# Nanobody substitutions at the surface of Blochmannia RsfS

The nanobody covered a surface of the ribosomal silencing factor RsfS from Blochmannia made up of β-strands and the adjoining loops and helical segment. The strands presented aliphatic and aromatic side chains alongside acidic groups, while the loops and helix added further polar and charged residues.

Target sequence: MQSDVLKEFIVNVIYNIQGQDIACFDISGKTNITDIMIICTGMSRRHVISISQEILRKSRSLGLQPYGAEGMSIGEWVLVDLGDLVIHVMQKEIRKLYELEKLWN

Starting nanobody: QVQLVESGGGLVQPGGSLRLSCAASGFTFSLYAMIWVRQAPGKGPEWIAYIINGFSRYRDDSTKGRFTISRDNAKNTLYLQMTSLKPEDTALYYCARGDWLTLEIEYRGPGTQVTVSS

The predicted pose of the binder on its target:
């Protein structure tokens, strides 16, 4: 499956479970780590976990084998690694902290 | 301002272990992705693993559970625990600060040499 097609699929998964503030970054050509980074916001720790679980579930239903997910036990920031696509699912306050810090540093 | 200083490299026999450290200063360490990269003689740089807060990902088959990336945010220090070392692991190892979202390398250290030889 091409990265753009997978990206659109994952964006729809996030949208359908009410993930907020979805942003996508094409980083192919900058590194060989991944092609696309997606970031989205969950409204609570539980919602962050639910979005992450749904991404994993739907990806597996397509026959993908996710490399993994980290942060599920806490639910503040989950990183879901699909190889060519990496998804950051963050609580709103955590996302604001990192976005503001990056702006000023 | 931003400084990254690696240590812990050296000469080891095949099958041996090393723990690399990277001391960081000049920035709020906990808010950045940190990356271990190696460069073998005559080859381009090869990322090994990255860590964002407590989340990590490894380059695949080349490290197959032999290397562990970790960080201690209280000590502003990044680590790479290497075990079952092989001659092909011989390289200059350096740490890098990456953008937390895109992982683009912004700064790197001078590196520490790891040589695996009998």
């Amino acid at each position: 499956m091409q990265s753009d097609v997978l990206k659109e699929f994952i964006v729809n998964v996030i949208y359908n479970i009410q993930g907020q503030d979805i942003a996508c970054f094409d980083i192919s050509g900058k590194t060989n780590i991944t092609d696309i980074m997606i970031i989205c916001t969950g409204m609570s720790r539980r919602h962050v976990i639910s979005i992450s679980q749904e991404i994993l579930r739907k990806s597996r239903s397509l026959g993908l084998q996710p490399y993994g997910a980290e942060g599920m036990s806490i639910g503040e920031w989950v990183l879901v690694d699909l190889g060519d696509l990496v998804i950051h699912v963050m609580q709103k306050e955590i996302r604001k902290l990192y976005e503001l810090e990056k702006l000023w540093n | 301002q931003v400084q990254l200083v690696e240590s812990g490299g050296g000469l080891v026999q095949p099958g041996g272990s090393l723990r690399l450290s990277c001391a960081a200063s000049g920035f709020t360490f906990s808010l950045y992705a940190m990356i271990w990269v190696r460069q073998a003689p005559g080859k381009g740089p090869e990322w090994i693993a990255y860590i964002i807060n407590g989340f990590s990902r490894y380059r695949d088959d080349s490290t197959k559970g032999r290397f562990t990336i970790s960080r201690d945010n209280a000590k502003n220090t990044l680590y790479l625990q290497m075990t079952s070392l092989k001659p092909e692991d011989t390289a200059l190892y350096y740490c890098a600060r990456g953008d937390w979202l895109t992982l683009e390398i912004e700064y790197r250290g001078p590196g520490t040499q790891v040589t695996v030889s009998s």

Residues are numbered sequentially along each chain, without an antibody numbering scheme. All structures, and all effects on binding, were computed rather than measured. Each design was built on and compared with the template, meaning the best design up to that point.

## Leu31Val/Glu106Asp

The first design shortened Leu31 in CDR1, which lay against target Tyr98 and Glu101, and Glu106 in CDR3, which had no stable partner. It ranked better and became the template. Val31 kept the same neighbours and Asp106 made no steady contact, so the contacts offered little explanation, and neither substitution could be credited alone.

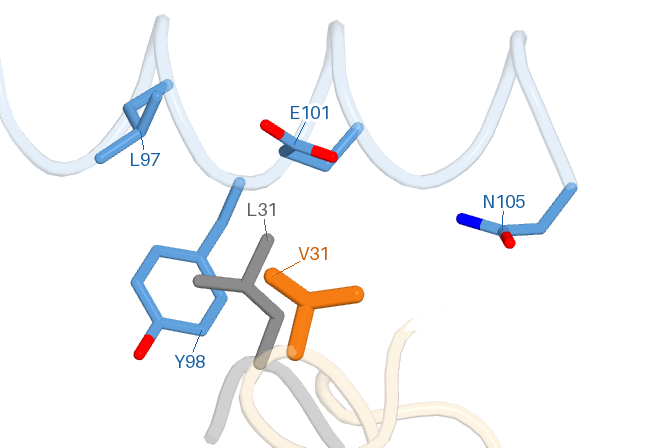
Leu31Val, with the old side chain in gray, the new one in orange, and target Leu97, Tyr98, Glu101 and Asn105 in blue. Dashes in these pictures mark polar contacts in a single prediction; the text counts only contacts that most of the models share.

## Thr102Phe

Thr102 in CDR3, which rested on target Phe25 and Ile27, was replaced by phenylalanine. Predicted affinity decreased. The ring reached target Ile27, Lys30, Met37 and Lys102 but left Phe25, suggesting that it was too bulky to sit where threonine had.

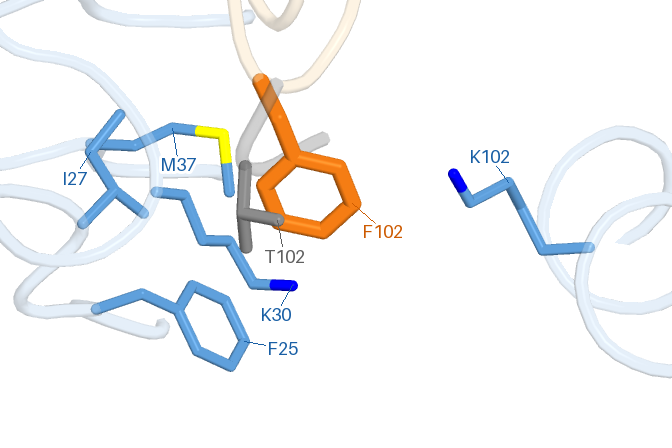
Thr102Phe among target Phe25, Ile27, Lys30, Met37 and Lys102.

## Ser30Val

Valine replaced Ser30, a CDR1 residue whose backbone formed a hydrogen bond with target Tyr98. The ranking was essentially unchanged, and serine was kept. Val30 only grazed that tyrosine, which implied that the bond contributed little.

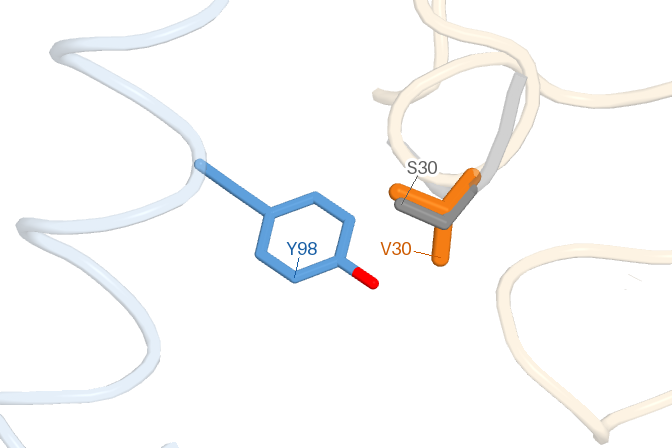
Ser30Val beside target Tyr98.

## Ser30Ile

The same serine, with its backbone bond to target Tyr98, was next changed to isoleucine. This design came out behind in the prediction. Like valine, Ile30 scarcely reached the tyrosine, but here binder Trp100 also lost its hydrogen bond to the Tyr98 backbone. The larger side chain may have disturbed the seating of CDR3.

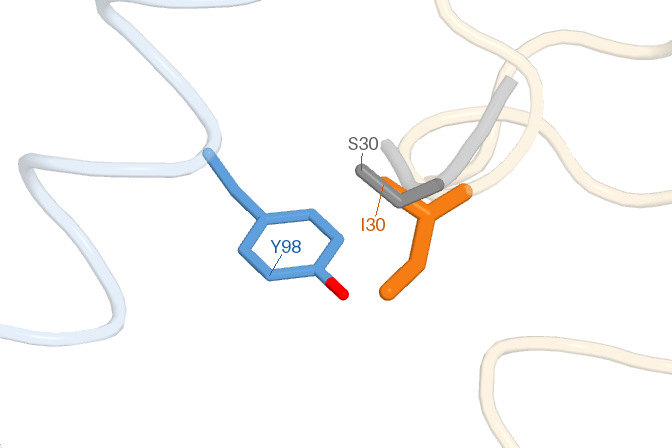
Ser30Ile beside target Tyr98.

## Leu103Ser

Leu103 in CDR3, packed against target Ile33 and Met37, was exchanged for serine. The predicted loss was large, and the complex could not be modelled with confidence. A small hydroxyl side chain was presumably a poor substitute for leucine on this hydrophobic patch.

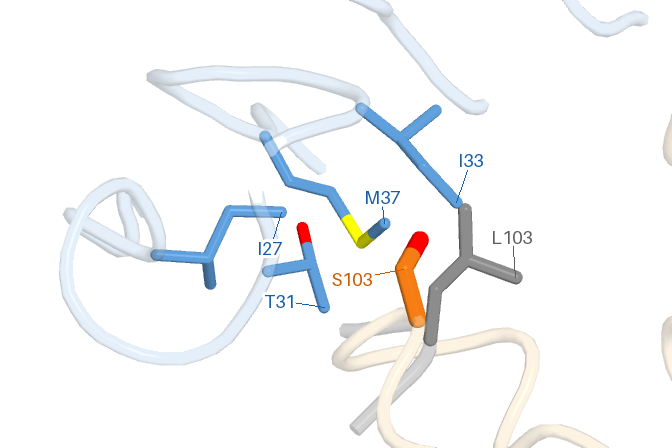
Leu103Ser with target Ile27, Thr31, Ile33 and Met37.

## Ser56Asn/Leu101Phe

This design altered Ser56 in CDR2, which brushed target Glu70, and Leu101 in CDR3, which sat among target Phe25, Ile39 and His88. It ranked worse. Asn56 had no persistent contact, while Phe101 kept the leucine's partners and added target Met37 and Ile38. The extra contacts may have reflected crowding, although the two substitutions were not separated.

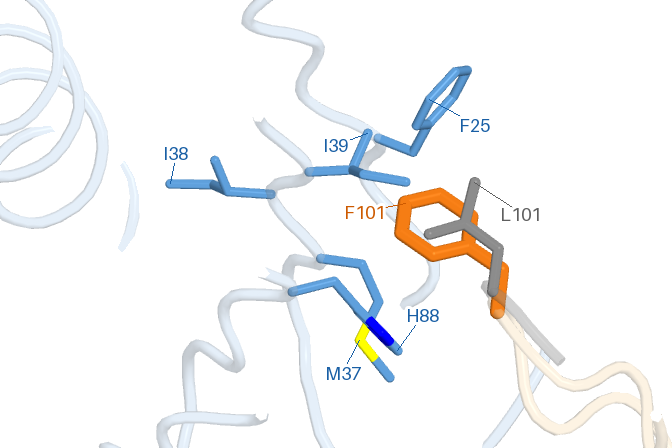
Leu101Phe among target Phe25, Met37, Ile38, Ile39 and His88.

## Thr28Trp

Tryptophan was placed at Thr28 in CDR1, which had hydrogen-bonded to target Asn105. Predicted affinity was lower. The indole lay against target Leu97 and Glu101 instead, and this packing apparently did not make up for the polar contact it replaced.

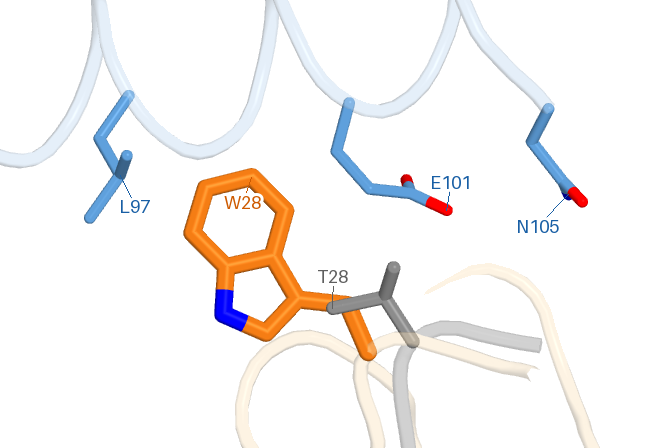
Thr28Trp near target Leu97, Glu101 and Asn105.

## Ser56Thr

Binder Ser56, in marginal contact with target Glu70, was changed to threonine. The design ranked about level with the template and was not carried forward. Thr56 remained equally peripheral, so its added methyl group probably had little to interact with.

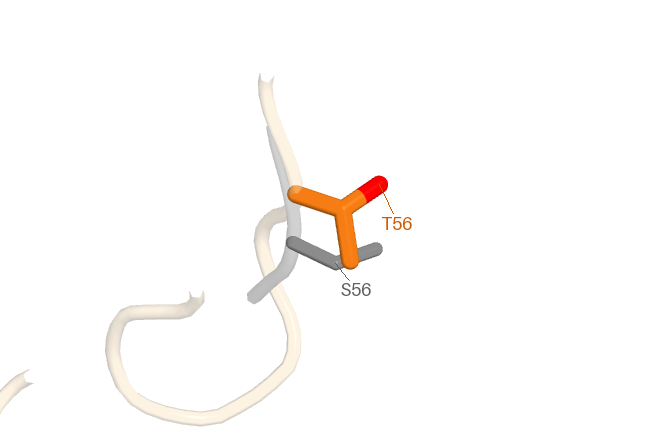
Ser56Thr, with no target residue near enough to be drawn.

## Leu101Trp

Binder Leu101, surrounded by target Phe25, Ile39 and His88, was enlarged to tryptophan. The design fell far behind in the prediction and had no reliable binding orientation. Together with the phenylalanine-containing design, this suggested that the site was too confined for an aromatic ring.

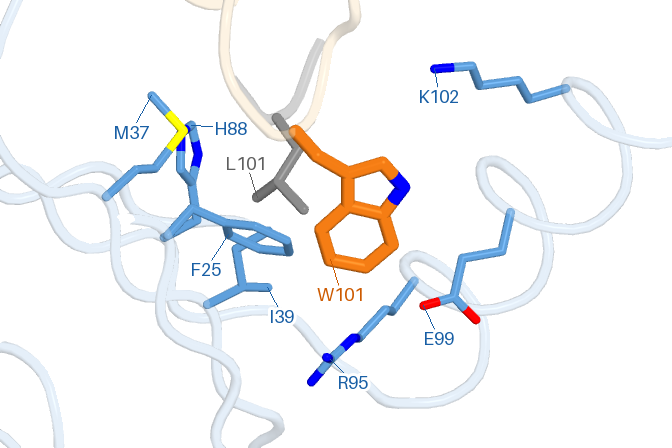
Leu101Trp with target residues including Phe25, Met37, Ile39 and His88.

## Arg57Tyr/Leu101Ile

Tyrosine replaced Arg57 in CDR2, which touched target Tyr67 and formed a salt bridge with Asp81, while isoleucine replaced binder Leu101 next to target Phe25, Ile39 and His88. Predicted affinity decreased sharply, and the nanobody's placement was uncertain. Removal of the charge pair was a plausible cause, but the β-branching of isoleucine could also have contributed.

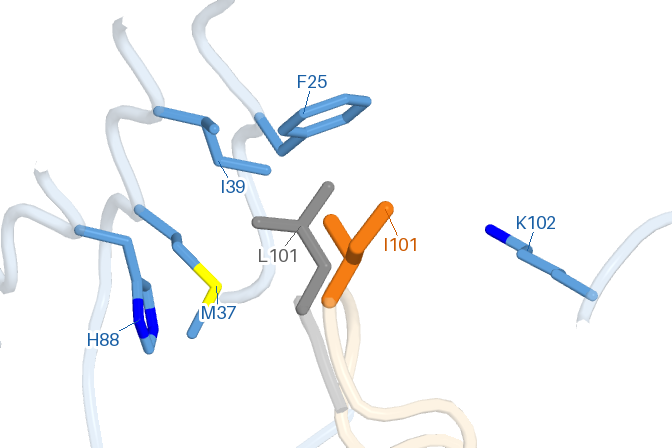
Leu101Ile with target Phe25, Met37, Ile39, His88 and Lys102.

## Asn53Glu

Asn53 in CDR2, which leaned on target Trp77, became glutamate. Predicted affinity stayed about the same, and the template retained asparagine. Glu53 met the same ring, so the contact seemed to tolerate both the extra length and the negative charge.

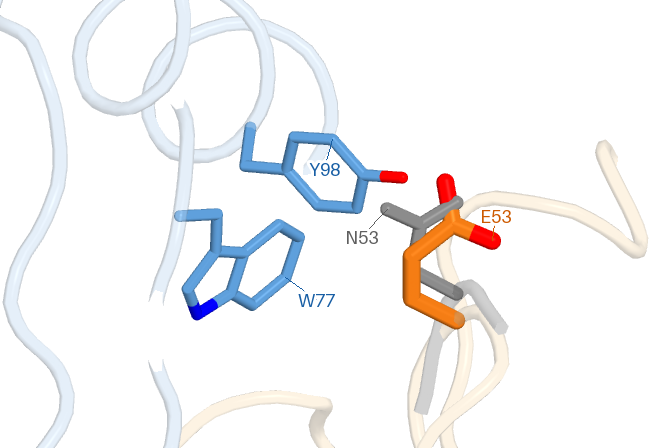
Asn53Glu near target Trp77 and Tyr98.

## Tyr50Thr

Tyr50 in CDR2, in contact with target Ile33, was replaced by threonine. The result was a predicted gain, and Thr50 entered the template. It still touched Ile33, and binder Arg57 now packed against that isoleucine and hydrogen-bonded to its backbone. Removing the ring may have let CDR2 settle closer to this target loop, although some contacts elsewhere were lost.

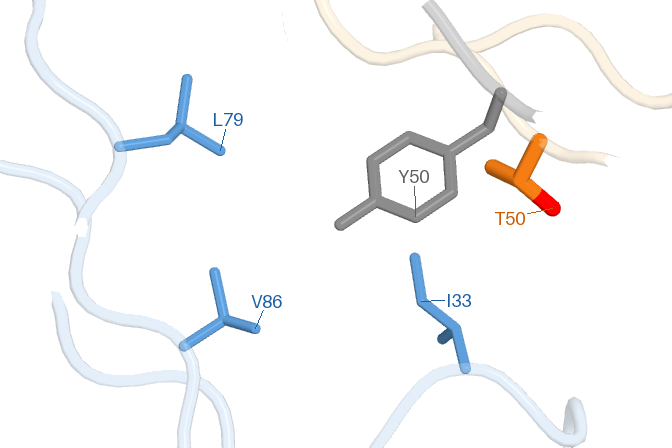
Tyr50Thr with target Ile33, Leu79 and Val86.

## Arg57Lys

Lysine was substituted for binder Arg57, which in this template engaged target Ile33 and paired with Asp81. Predicted affinity was much higher, and this design became the template.

Lys57 preserved the salt bridge and packed against target Ile33, Thr34, Asp81 and Val86. It hydrogen-bonded to the backbone of target Gly83, whereas arginine had bonded to that of Ile33. Since both residues carry a positive charge, the difference probably lay in shape, with the compact ammonium group fitting where the broad, flat guanidinium could not.

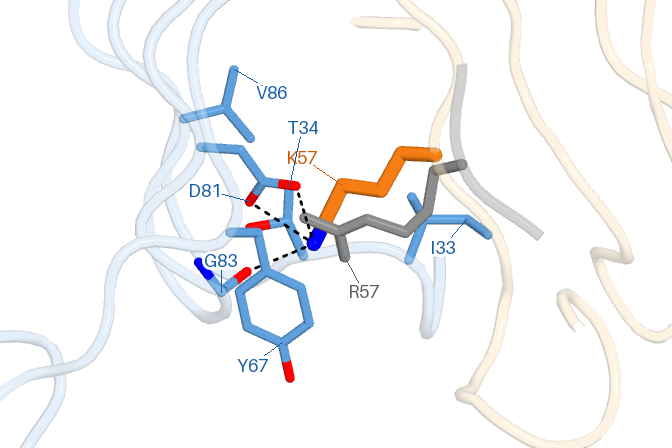
Arg57Lys among target Ile33, Thr34, Tyr67, Asp81, Gly83 and Val86.

## Trp100Lys/Leu103Ile

Two CDR3 residues changed together. Trp100 had spanned target Ile39, Trp77, Met90, Tyr98 and Glu99 and bonded to the Tyr98 backbone, while binder Leu103 had rested on target Ile27 and Met37. The design ranked worse.

Lys100 retained target Trp77 and Tyr98 and made hydrogen bonds through its own backbone, but no longer covered Ile39 or Met90. Binder Ile103 touched target Thr31 and Met37. Reduced hydrophobic coverage was a likely cost, though it could not be apportioned between the substitutions.

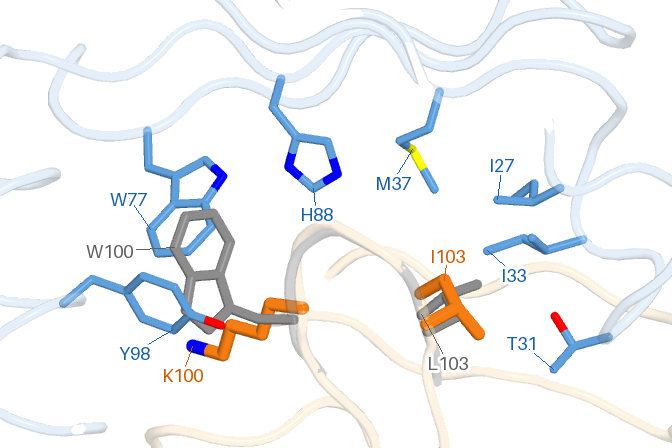
Trp100Lys/Leu103Ile with target residues including Thr31, Met37, Trp77, His88 and Tyr98.

## Phe55Lys/Lys57Tyr

In CDR2, lysine replaced Phe55, which covered target Glu70, Leu79, Asp81 and Val86, and tyrosine replaced Lys57, the salt-bridge partner of target Asp81. A large predicted loss followed, with no trustworthy model of the complex. Both designs containing Tyr57 thus behaved alike, consistent with a need for positive charge there, but the removal of the Phe55 ring may have mattered as well.

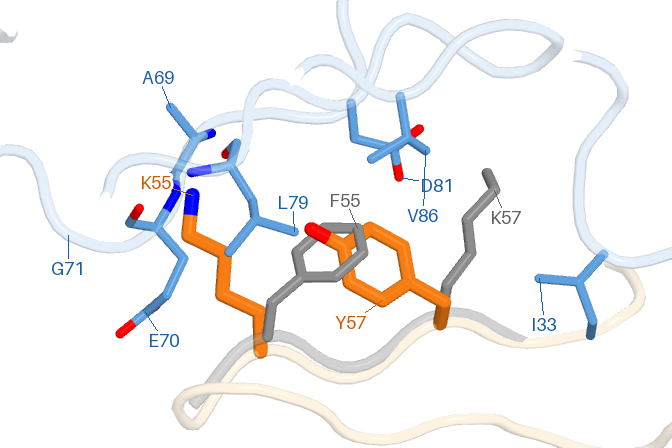
Phe55Lys/Lys57Tyr laid onto the template's pose, with target residues including Ile33, Glu70, Leu79, Asp81 and Val86.

## Thr50His/Asn53Tyr

This design changed binder Thr50, by now only just touching target Ile33, and binder Asn53, which lay against target Trp77. It ranked far worse. His50 remained marginal, whereas Tyr53 hydrogen-bonded to target Glu76 and packed against Trp77 and Ile94. Meanwhile, binder Ile52 lost target Leu79, and binder Phe55 lost target Asp81 and Val86. One or both larger residues may have levered CDR2 away from the strands.

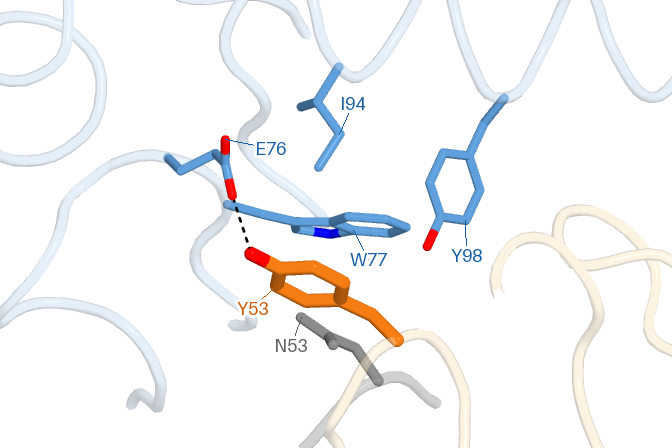
Asn53Tyr with target Glu76, Trp77, Ile94 and Tyr98.

## Lys57Arg/Leu103Ala

Binder Lys57, lodged among target Ile33, Thr34, Asp81, Gly83 and Val86, was returned to arginine, and binder Leu103, on target Ile27 and Met37, was trimmed to alanine. Predicted affinity was much lower. Arg57 kept the salt bridge but gave up target Thr34, Gly83 and Val86, and Ala103 merely skimmed target Thr31. The earlier comparison of arginine with lysine implicated the reversion, and the lost leucine packing probably added to it.

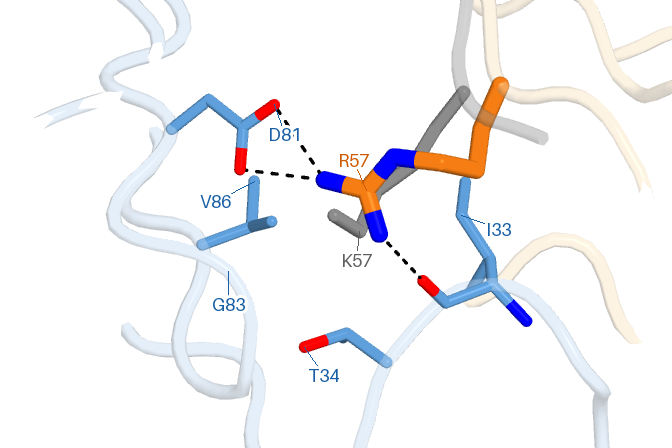
Lys57Arg among target Ile33, Thr34, Asp81, Gly83 and Val86.

## Thr102Ser

Serine replaced binder Thr102, removing a methyl group from a residue that touched target Phe25. The design came out far behind in the prediction. Ser102 made only a glancing contact with target Ile27, and binder Lys57 lost its packing on target Thr34 and Val86. The branched threonine may have both filled a small space and steadied CDR3, with consequences across the interface.

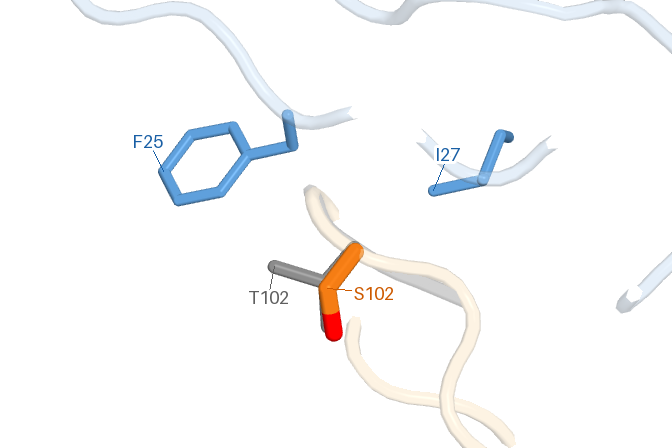
Thr102Ser beside target Phe25 and Ile27.

## Trp100Met

Methionine was introduced at binder Trp100, whose contacts included target Ile39, Trp77, Met90, Tyr98 and Glu99. Predicted affinity decreased. Met100 reached target Trp77, His88, Met90 and Tyr98, but missed Ile39 and Glu99 and lacked the hydrogen bond to the Tyr98 backbone. A flexible hydrophobic chain appeared to replace only part of what the broad indole and its NH group supplied.

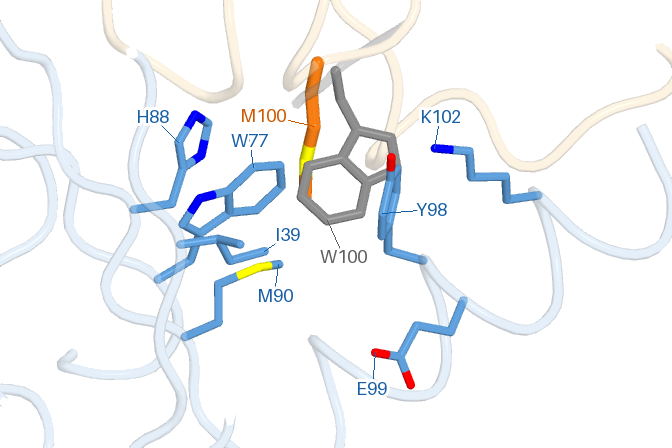
Trp100Met with target residues including Ile39, Trp77, His88, Met90 and Tyr98.

## The combined design: Leu31Val/Tyr50Thr/Arg57Lys/Glu106Asp

The best design overall carried Leu31Val/Tyr50Thr/Arg57Lys/Glu106Asp. It ranked far better than the starting nanobody, and its interface was predicted with confidence.

Final nanobody: QVQLVESGGGLVQPGGSLRLSCAASGFTFSVYAMIWVRQAPGKGPEWIATIINGFSKYRDDSTKGRFTISRDNAKNTLYLQMTSLKPEDTALYYCARGDWLTLEIDYRGPGTQVTVSS

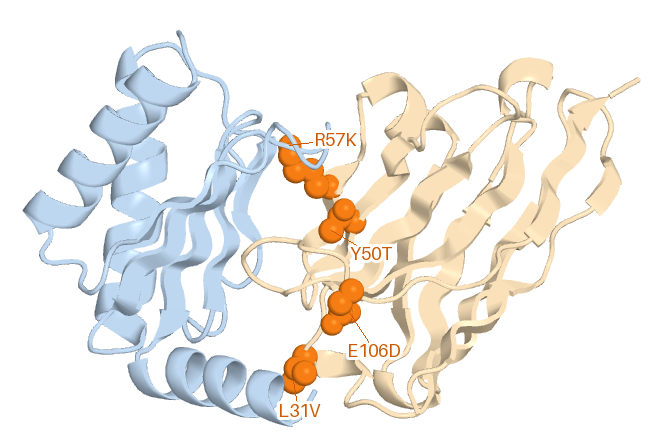
The final complex, with the target in pale blue, the nanobody in pale orange and the side chains that differ from the start as orange spheres.

The predictions favoured a binder whose CDR3 covered the hydrophobic face of RsfS with closely sized side chains. These were a broad indole at position 100 against target Ile39, Trp77, Met90 and Tyr98, leucine at 101 and threonine at 102 beside target Phe25, and leucine at 103 on target Ile27 and Met37. On either side, binder Asp99 and Glu104 formed salt bridges with target Lys102 and Lys30, respectively, although neither was varied.

In CDR2, the clearest preference was for lysine at position 57, paired with target Asp81, and threonine was favoured over tyrosine at 50. Binder Ile52 and Phe55 supplied packing around target Leu79, and framework Trp47 rested on target Thr31 and Ile33, but their individual contributions were not tested. Some peripheral positions were more permissive, accepting valine at 30, glutamate at 53 or threonine at 56 with little predicted effect.

Among single substitutions in the binder, the predictions argued against tryptophan at 28 or 101, isoleucine at 30, methionine at 100, serine or phenylalanine at 102, and serine at 103. Paired substitutions also cautioned against removing the charge at 57 or enlarging 50 and 53 together. Larger side chains often found new partners yet ranked worse, so the models favoured a close fit to this surface over a longer reach across it.